# Minibinder design against Proteus shikimate kinase 1

Target, shikimate kinase 1 from Proteus: MENIVYLIGPRGAGKTTVGKALSLSLNHEFIDTDYWITNKYQQTISSMVENKGWDFFRKIESEALIQVSQPNRVISTGGGMILADNNRAYMKSKGVTIYLQASLETLVSRLSDDPNVAQRPSLTGQTLLSEIQSVLTEREALYLQCSDIIVDAGLSISEIIKTILTKLPK

Starting binder: SEEEIIDAMLEILEDIKEENEEIEEALMRIYLAYIFSNDDPDSEDDPELDELVDKTLYRFGRLEQYMNELEIELFQKREEVRKHQ

Modelled complex:
Amino acid sequence: MENIVYLIGPRGAGKTTVGKALSLSLNHEFIDTDYWITNKYQQTISSMVENKGWDFFRKIESEALIQVSQPNRVISTGGGMILADNNRAYMKSKGVTIYLQASLETLVSRLSDDPNVAQRPSLTGQTLLSEIQSVLTEREALYLQCSDIIVDAGLSISEIIKTILTKLPK
Amino acid sequence: SEEEIIDAMLEILEDIKEENEEIEEALMRIYLAYIFSNDDPDSEDDPELDELVDKTLYRFGRLEQYMNELEIELFQKREEVRKHQ
């Protein structure tokens, strides 16, 4: 009995905050795959991609998924984790996958308030909206395909946790 | 030495990250105990409390992000100093 919960969804959906709260409710360990990667390689994801490209990062991301998938964990995954067929199949075979679904409006609001996003050159405004919309349009089907449970990320933490705990298998 | 100063900064940062995690965890545990002490799934939560908690948890997330970024910069700086030495 592995009791693994995966959180999937776009950046800004609240996977880390929800994941930490859920892990406390389940008495499980919390792992964030992006943090695990940056800590192991002592580099930001941006730096890895700039230096070695997305193909390199996606290979590392798949490796990380396998290494962190241990019993009694809540695992927050990067927004692009679901892009690889093998990652989707792995998560479905190992545990329960929860999609934190956020509206375009919610994601734009949360990401535009982030100082690191606001400092990105020439990508503010319509460009940010267009990028978020493109990512959602491209990935929504994959998030839905991969998920066992879908929860509205626009709800309060209280409502999200109550919903998840009701829907999780015993 | 410059390496010793960086090592001291990393130790302080590690302590700050640990304290931040403990405070965030305590807030989450208190809040979870509050929302489940009523055990009524139909009871309305306090919207003002929910909003305050959500905003506070957002701030912890931002602090964690900044501290992780600073940690990476300090590690990179230490490697640069080691190469110079």
């Amino acid at each position: 009995m592995e009791n693994i919960v995966y959180l999937i969804g776009p950046r800004g959906a609240g996977k880390t905050t929800v994941g930490k709260a859920l892990s406390l409710s389940l008495n499980h360990e919390f792992i964030d795959t992006d943090y695990w990667i940056t800590n192991k390689y002592q580099q930001t994801i941006s730096s890895m991609v700039e230096n070695k490209g997305w193909d390199f990062f996606r290979k590392i991301e798949s490796e990380a998924l396998i290494q962190v998938s241990q019993p009694n964990r809540v695992i927050s995954t990067g927004g692009g984790m679901i892009l690889a067929d093998n990652n989707r199949a792995y998560m479905k075979s190992k545990g329960v996958t929860i999609y934190l679904q956020a509206s375009l409006e919610t994601l734009v609001s949360r990401l535009s308030d982030d100082p690191n996003v606001a400092q990105r050159p020439s990508l503010t405004g319509q460009t940010l909206l267009s990028e978020i919309q493109s990512v959602l349009t491209e990935r929504e089907a994959l998030y839905l395909q991969c998920s066992d449970i879908i929860v509205d990320a626009g709800l309060s933490i209280s409502e999200i946790i109550k919903t998840i705990l009701t829907k999780l298998p015993k | 030495s410059e390496e010793e100063i960086i090592d001291a900064m990393l130790e302080i940062l590690e302590d700050i990250k640990e304290e931040n995690e403990e405070i965030e965890e305590a807030l989450m545990r208190i809040y979870l105990a509050y929302i489940f002490s009523n055990d009524d799934p139909d009871s309305e939560d306090d919207p003002e409390l929910d909003e305050l908690v959500d905003k506070t948890l957002y701030r912890f997330g931002r602090l964690e992000q900044y501290m992780n970024e600073l940690e990476i910069e300090l590690f990179q700086k230490r490697e640069e100093v080691r190469k110079h030495q």

All structures and effects on binding described here come from computation, and none has been measured in an experiment.

## 1. K17->R, R29->A and R62->Y

In the starting design, our first lead, binder K17 and R29 sit on helix 1, where K17 grazes target Y35 and R29 rests against target L24. Binder R62, on helix 2, just reaches target P115. Our model estimates that these swaps leave binding essentially unchanged, so they are not kept.

Binder Y62 lies against target D113, D114 and P115 and hydrogen-bonds to the backbone of target R110, which also gains a hydrogen bond from binder Y58. Binder R17 still only grazes the target, and A29 nearly loses touch with it. Gains and losses may cancel.

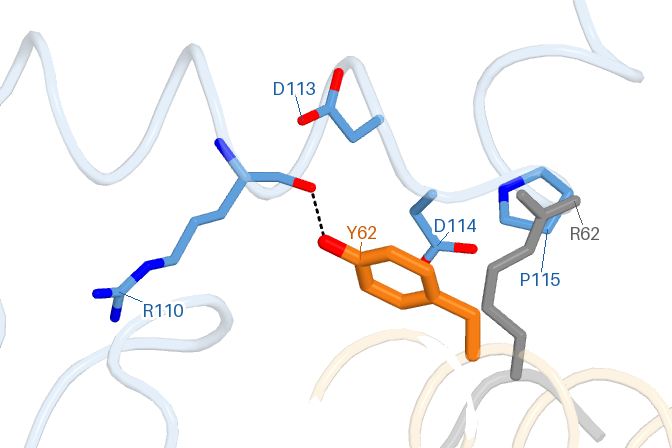
R62->Y near target R110, D113, D114 and P115, with the old side chain in gray, the new one in orange and target residues in blue. The close-ups each come from a single predicted structure, whose polar contacts are dashed; the text follows the consensus of the predictions, so the two can differ.

## 2. I35->L, F36->L and E64->Q

On binder helix 1, I35 contacts target S158 and K162, and F36 contacts target I161, K162 and L165. Binder E64, on helix 2, forms a salt bridge with target K20. Together, these swaps are predicted to strongly disfavor binding, and the current lead stays.

The model finds no reliable placement for the variant. Reshaping the hydrophobic pair and neutralizing the glutamate could each be costly, but their effects cannot be separated.

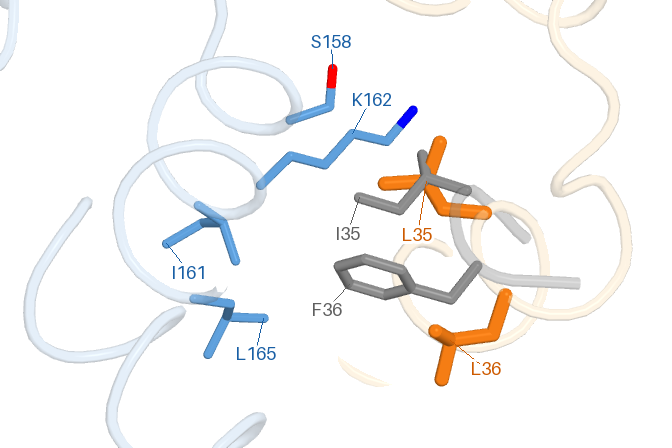
F36->L and I35->L near target S158, I161, K162 and L165.

## 3. K17->I and M28->W

Both positions are on binder helix 1. K17 only brushes target Y35, while M28 lies against target K20, A21 and L24. This variant should bind much less tightly than the current lead, and it is dropped.

No dependable complex emerges. A rigid indole may be too large for the space that flexible methionine fills against the target helix, although K17->I could also contribute.

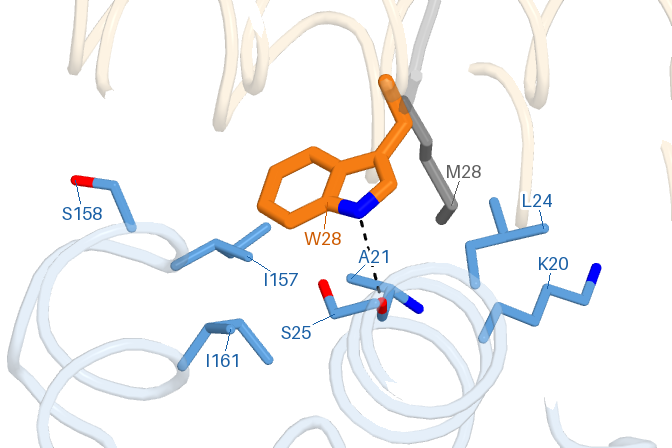
M28->W near target K20, A21, L24, S25, I157, S158 and I161.

## 4. K17->Q and I72->E

Binder K17 has just its marginal contact with target Y35, and binder I72, on helix 2, sits against target loop residues Q43 and T44. In the model, these swaps render the binder less sticky toward the target, so neither is kept.

Binder Q17 has no persistent contact, and E72 retains only target T44. Binder N68 also leaves target Y35, and binder F75 leaves target Q42. Replacing a hydrophobic side chain with a charged one plausibly loosens this end of the helix, though that swap is not tested alone.

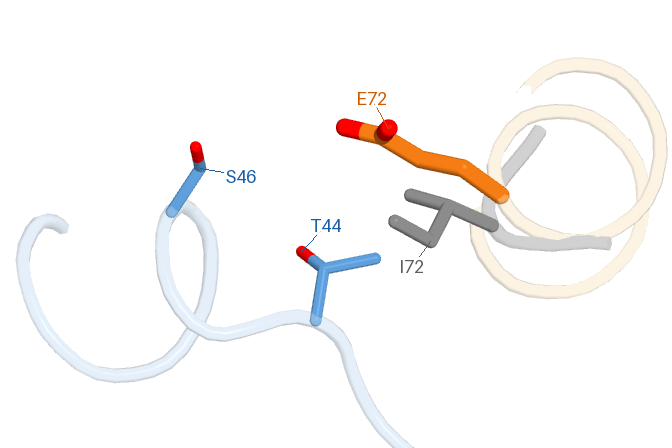
I72->E near target T44 and S46, with the old binder overlaid on the new pose.

## 5. D45->E

Binder D45, in the loop between the helices, makes a salt bridge with target K162. Our model estimates that lengthening it to glutamate makes no real difference to binding, and the lead keeps D45.

Binder E45 barely reaches target K162, and the hydrogen bond between binder E69 and target N116 disappears. Both interactions seem dispensable, perhaps because water competes well for such polar groups.

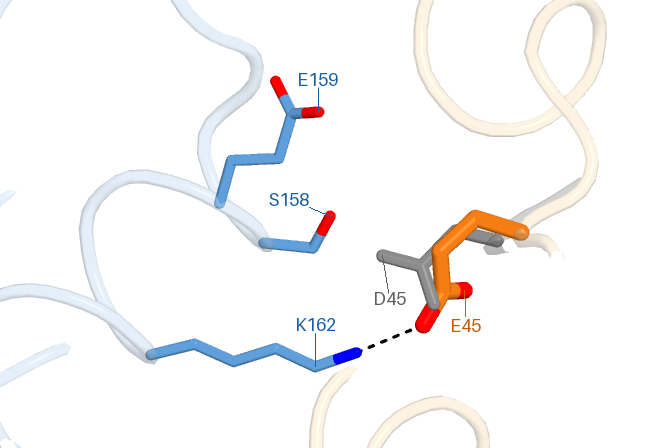
D45->E near target S158, E159 and K162.

## 6. E24->L and L32->W

On binder helix 1, E24 forms a salt bridge with target K20, and L32 lightly touches target A21, L24, S25 and I161. This pair of swaps has a strongly unfavorable predicted influence on binding and is discarded.

The variant cannot be placed with confidence. Leucine cannot pair with the lysine's charge, and tryptophan may crowd a site already bordered by several target side chains. Either could account for the loss.

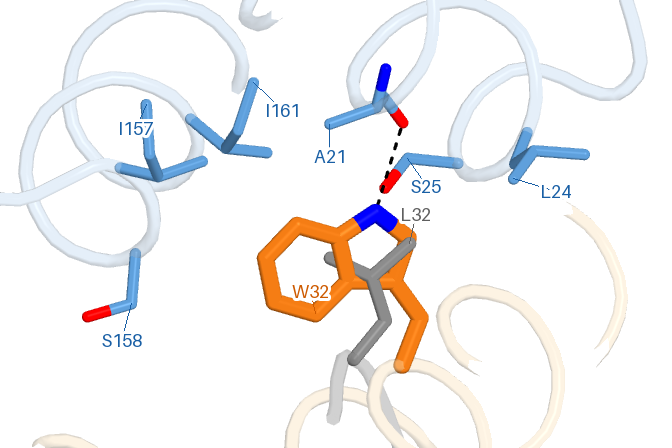
L32->W near target A21, L24, S25, I157, S158 and I161.

## 7. F75->Y

Binder F75, toward the end of helix 2, rests on target Q42. The F75->Y variant should bind about as well as the current lead, which remains in place.

Binder Y75 keeps the same contact, while binder E69 loses its hydrogen bond to target N116. The ring probably supplies the packing, and the added hydroxyl brings no evident benefit.

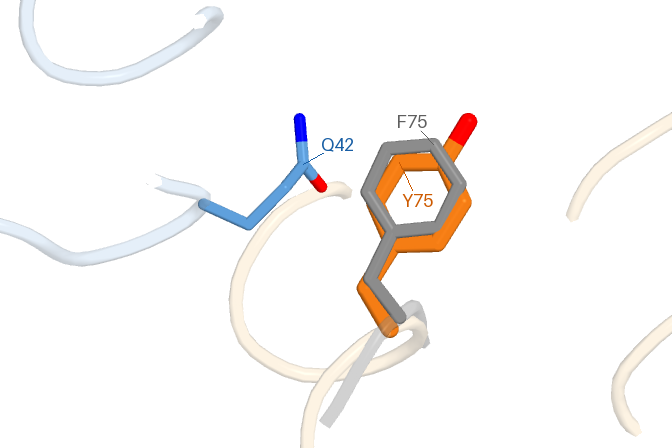
F75->Y beside target Q42.

## 8. E25->K, I35->Q and N68->F

On binder helix 1, E25 contacts target L24, and I35 contacts target S158 and K162. Binder N68, on helix 2, lies against target Y35. These swaps make the modelled binder less sticky, and they are not carried forward.

Binder K25 hardly touches target L24, Q35 retains only target S158, and F68 moves to target T38 and N39. Binder L32 picks up target S158 and binder I72 picks up target Q42, but the salt bridge from binder D45 to target K162 breaks. Since variant 5 tolerates losing that bridge, poorer packing along helix 1 is a likelier explanation.

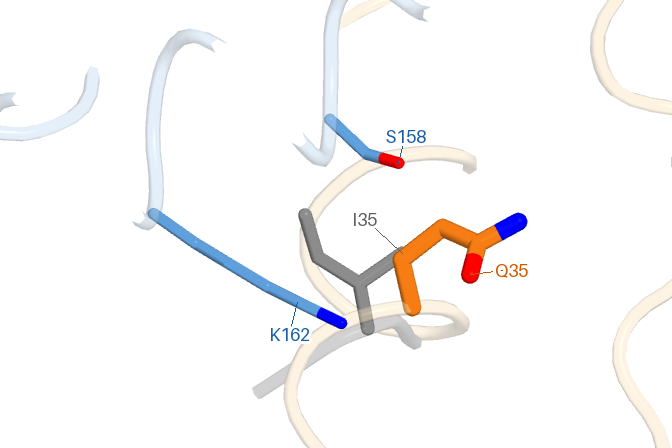
I35->Q near target S158 and K162.

## 9. E25->H and L57->P

Binder E25, on helix 1, touches target L24, while binder L57, on helix 2, nestles against target T17 and I157. Our model estimates that these swaps sharply diminish binding, so the lead is unchanged.

There is no trustworthy pose to inspect. Proline is the main suspect because it removes leucine's hydrophobic reach and lacks the backbone NH that a helix needs, but E25->H may play a part.

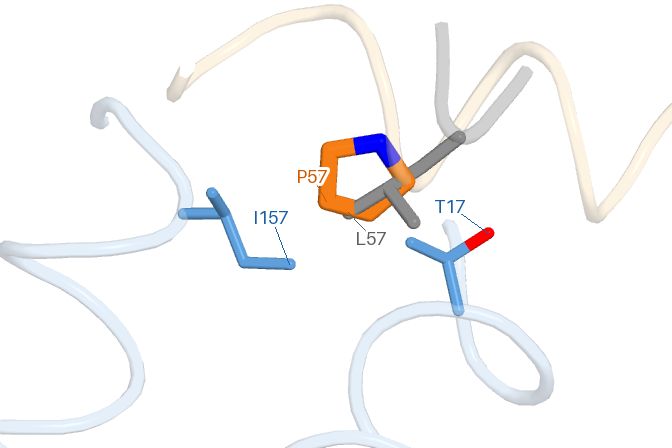
L57->P near target T17 and I157.

## 10. G61->V

Binder G61, on helix 2, has no side chain and no lasting contact with the target. Swapping it for valine is predicted to favor binding, and this variant becomes the current lead.

Binder V61 packs against target T16 and T17. Binder E24 also gains packing with target K20, and binder Y58 hydrogen-bonds to target R110. The compact hydrophobic side chain probably fills a gap beside the threonines, and removing glycine may also steady the helix.

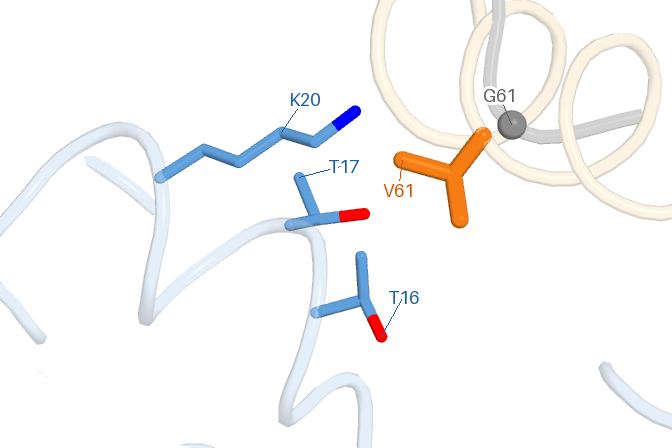
G61->V near target T16, T17 and K20.

## 11. M28->I and D50->H

In the current lead, binder M28 on helix 1 contacts target T17, K20 and L24, and binder D50 on helix 2 contacts target S156. This variant should bind more tightly than the lead, and both swaps are carried forward.

Binder I28 lies against target K20, A21 and L24, and H50 hydrogen-bonds to target S158. Binder L32 shifts from target A21 to S25, while binder Y58 loses packing with target R110. The shorter, less flexible isoleucine may fit the target helix more snugly, but the histidine could equally supply the gain.

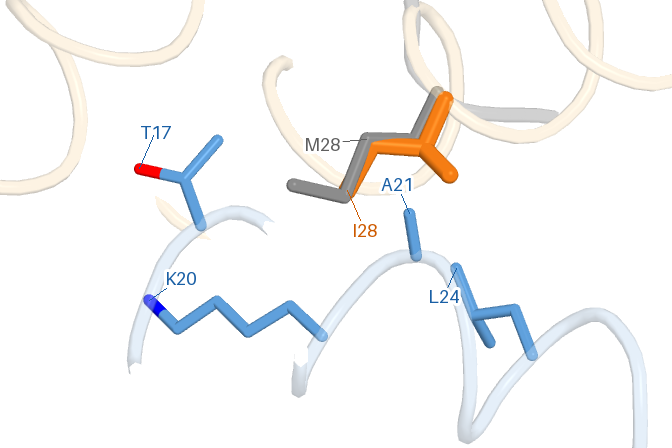
M28->I near target T17, K20, A21 and L24.

## 12. A8->K, I30->K and Q65->R

Binder A8 and I30, on helix 1, and Q65, on helix 2, all lack consistent target contacts. The three swaps render the binder stickier in the model, making this variant the current lead.

Binder R65 hydrogen-bonds to target T16, while neither new lysine engages the target. Binder H50 loses its hydrogen bond to target S158, and binder L57 loses target T17. Arginine's long reach offers the most direct explanation, although indirect effects from the lysines cannot be excluded.

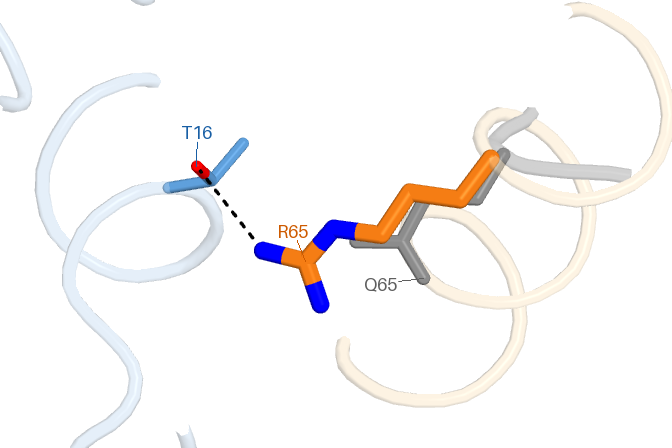
Q65->R beside target T16.

## 13. L57->H

Binder L57, on helix 2, now packs against target I157. Our model estimates that histidine here greatly diminishes binding, so the lead keeps leucine.

Binder H57 touches both target T17 and I157, but binder I28 loses target K20 and binder L32 loses target L24. A polar ring probably suits this hydrophobic site poorly and may displace helix 1. As in variant 9, replacing this leucine accompanies a large predicted loss.

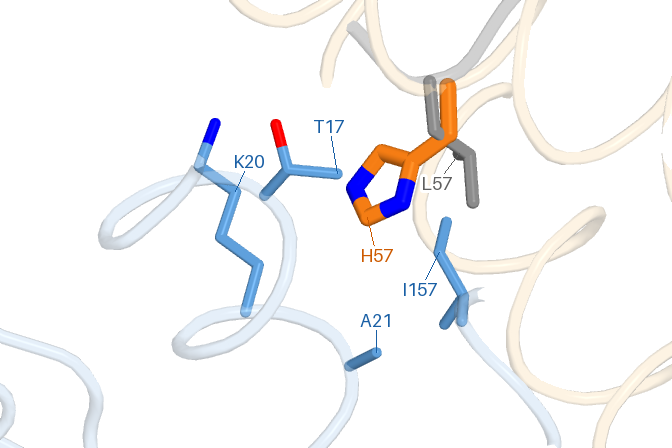
L57->H near target T17, K20, A21 and I157.

## 14. E24->R, Y31->H and Y58->L

On binder helix 1, E24 packs and pairs with target K20, and Y31 rests on target S158. Binder Y58, on helix 2, contacts target T17, R110 and I157 and hydrogen-bonds to the arginine. These swaps are predicted to heavily disfavor binding and are set aside.

The model cannot settle on a credible complex. Arginine would put a positive charge beside target K20, histidine offers a smaller ring, and leucine cannot make tyrosine's hydrogen bond. Any of these could contribute.

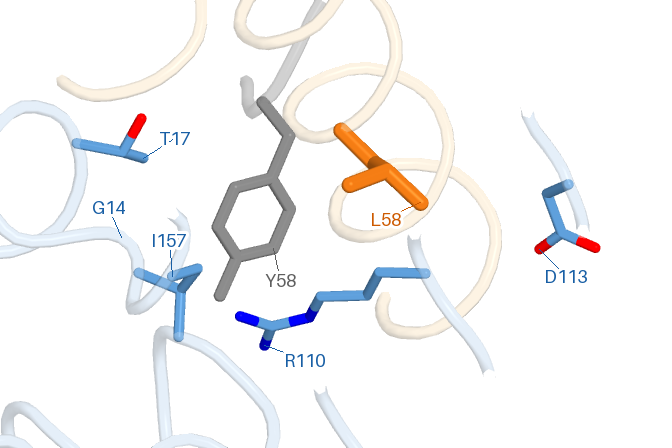
Y58->L near target G14, T17, R110, D113 and I157.

## 15. P41->D, Y66->Q and I72->L

Binder P41, in the loop, makes no stable target contact. On binder helix 2, Y66 hydrogen-bonds to target D114 and contacts target N116, while I72 contacts target Q42 and Q43. The variant should bind about as tightly as the current lead and does not replace it.

Binder D41 stays clear of the target, Q66 only skims target P115 and N116, and L72 covers target Q42, Q43 and T44. Leucine seems to preserve the hydrophobic packing that glutamate lacks in variant 4. The tyrosine's contacts may matter little, or their loss may be offset.

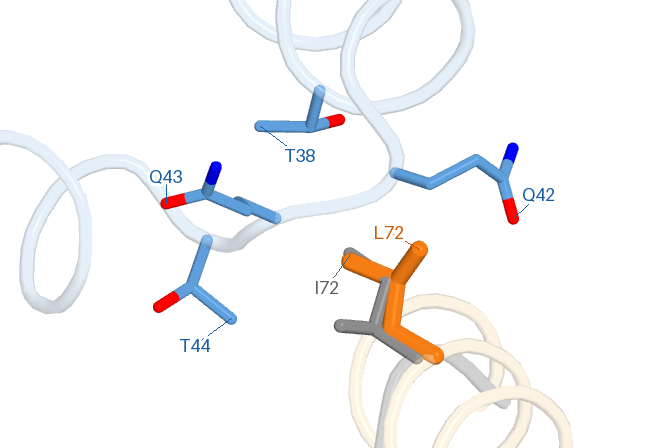
I72->L near target T38, Q42, Q43 and T44.

## 16. I28->F

Binder I28, on helix 1, fits against target K20, A21 and L24. Phenylalanine renders the modelled binder far less sticky, so isoleucine stays.

Binder F28 keeps those contacts and adds target T17. Binder L32 trades target S25 for A21, and binder R59 and R62 form salt bridges with target D113. However, binder E25 leaves target L24, and binder Y31 leaves target S158. The ring probably pushes helix 1 out of position, consistent with the tryptophan in variant 3, and the new contacts do not compensate.

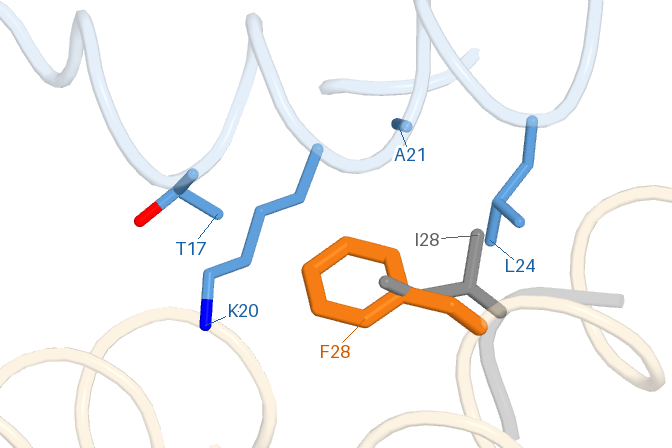
I28->F near target T17, K20, A21 and L24.

## Final design and what the target favors

The best design is variant 12, which carries A8->K, M28->I, I30->K, D50->H, G61->V and Q65->R. It has a confidently modelled interface and is predicted to bind far better than the starting design.

Final binder: SEEEIIDKMLEILEDIKEENEEIEEALIRKYLAYIFSNDDPDSEDDPELHELVDKTLYRFVRLERYMNELEIELFQKREEVRKHQ

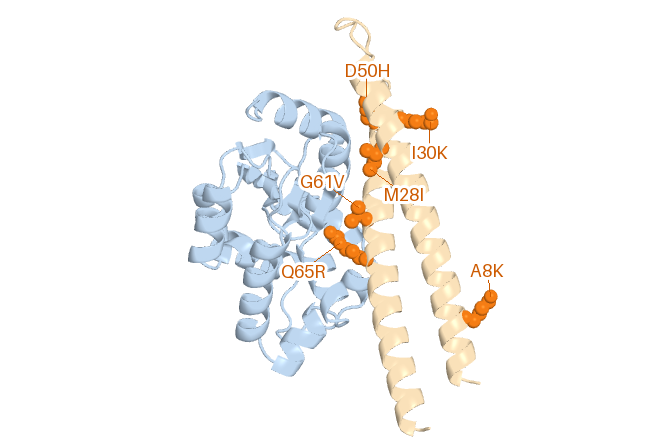
The final complex, with the target in pale blue, the binder in pale orange and side chains that differ from the start as orange spheres.

The predictions favor well-fitted aliphatic side chains at the center of the interface: binder I28 against target K20, A21 and L24, L57 against target I157, and V61 against target T16 and T17. These positions have the clearest support, from single swaps.

Around them, with evidence only from combined swaps, the predictions favor keeping binder E24 and E64 acidic beside target K20, L32 modest in size, and I35 and F36 hydrophobic along the target helix spanning S158 to L165. They also favor binder Y58 at target R110, R65 at target T16, and isoleucine or leucine at binder 72. Binder positions 45, 62, 66 and 75 appear more forgiving.

The changes to avoid, on these predictions, are aromatic bulk at binder 28, histidine or proline at 57, and probably an acid at 72 or the loss of either glutamate facing target K20. Extra contacts at the edge do not appear to make up for a poorly fitting center.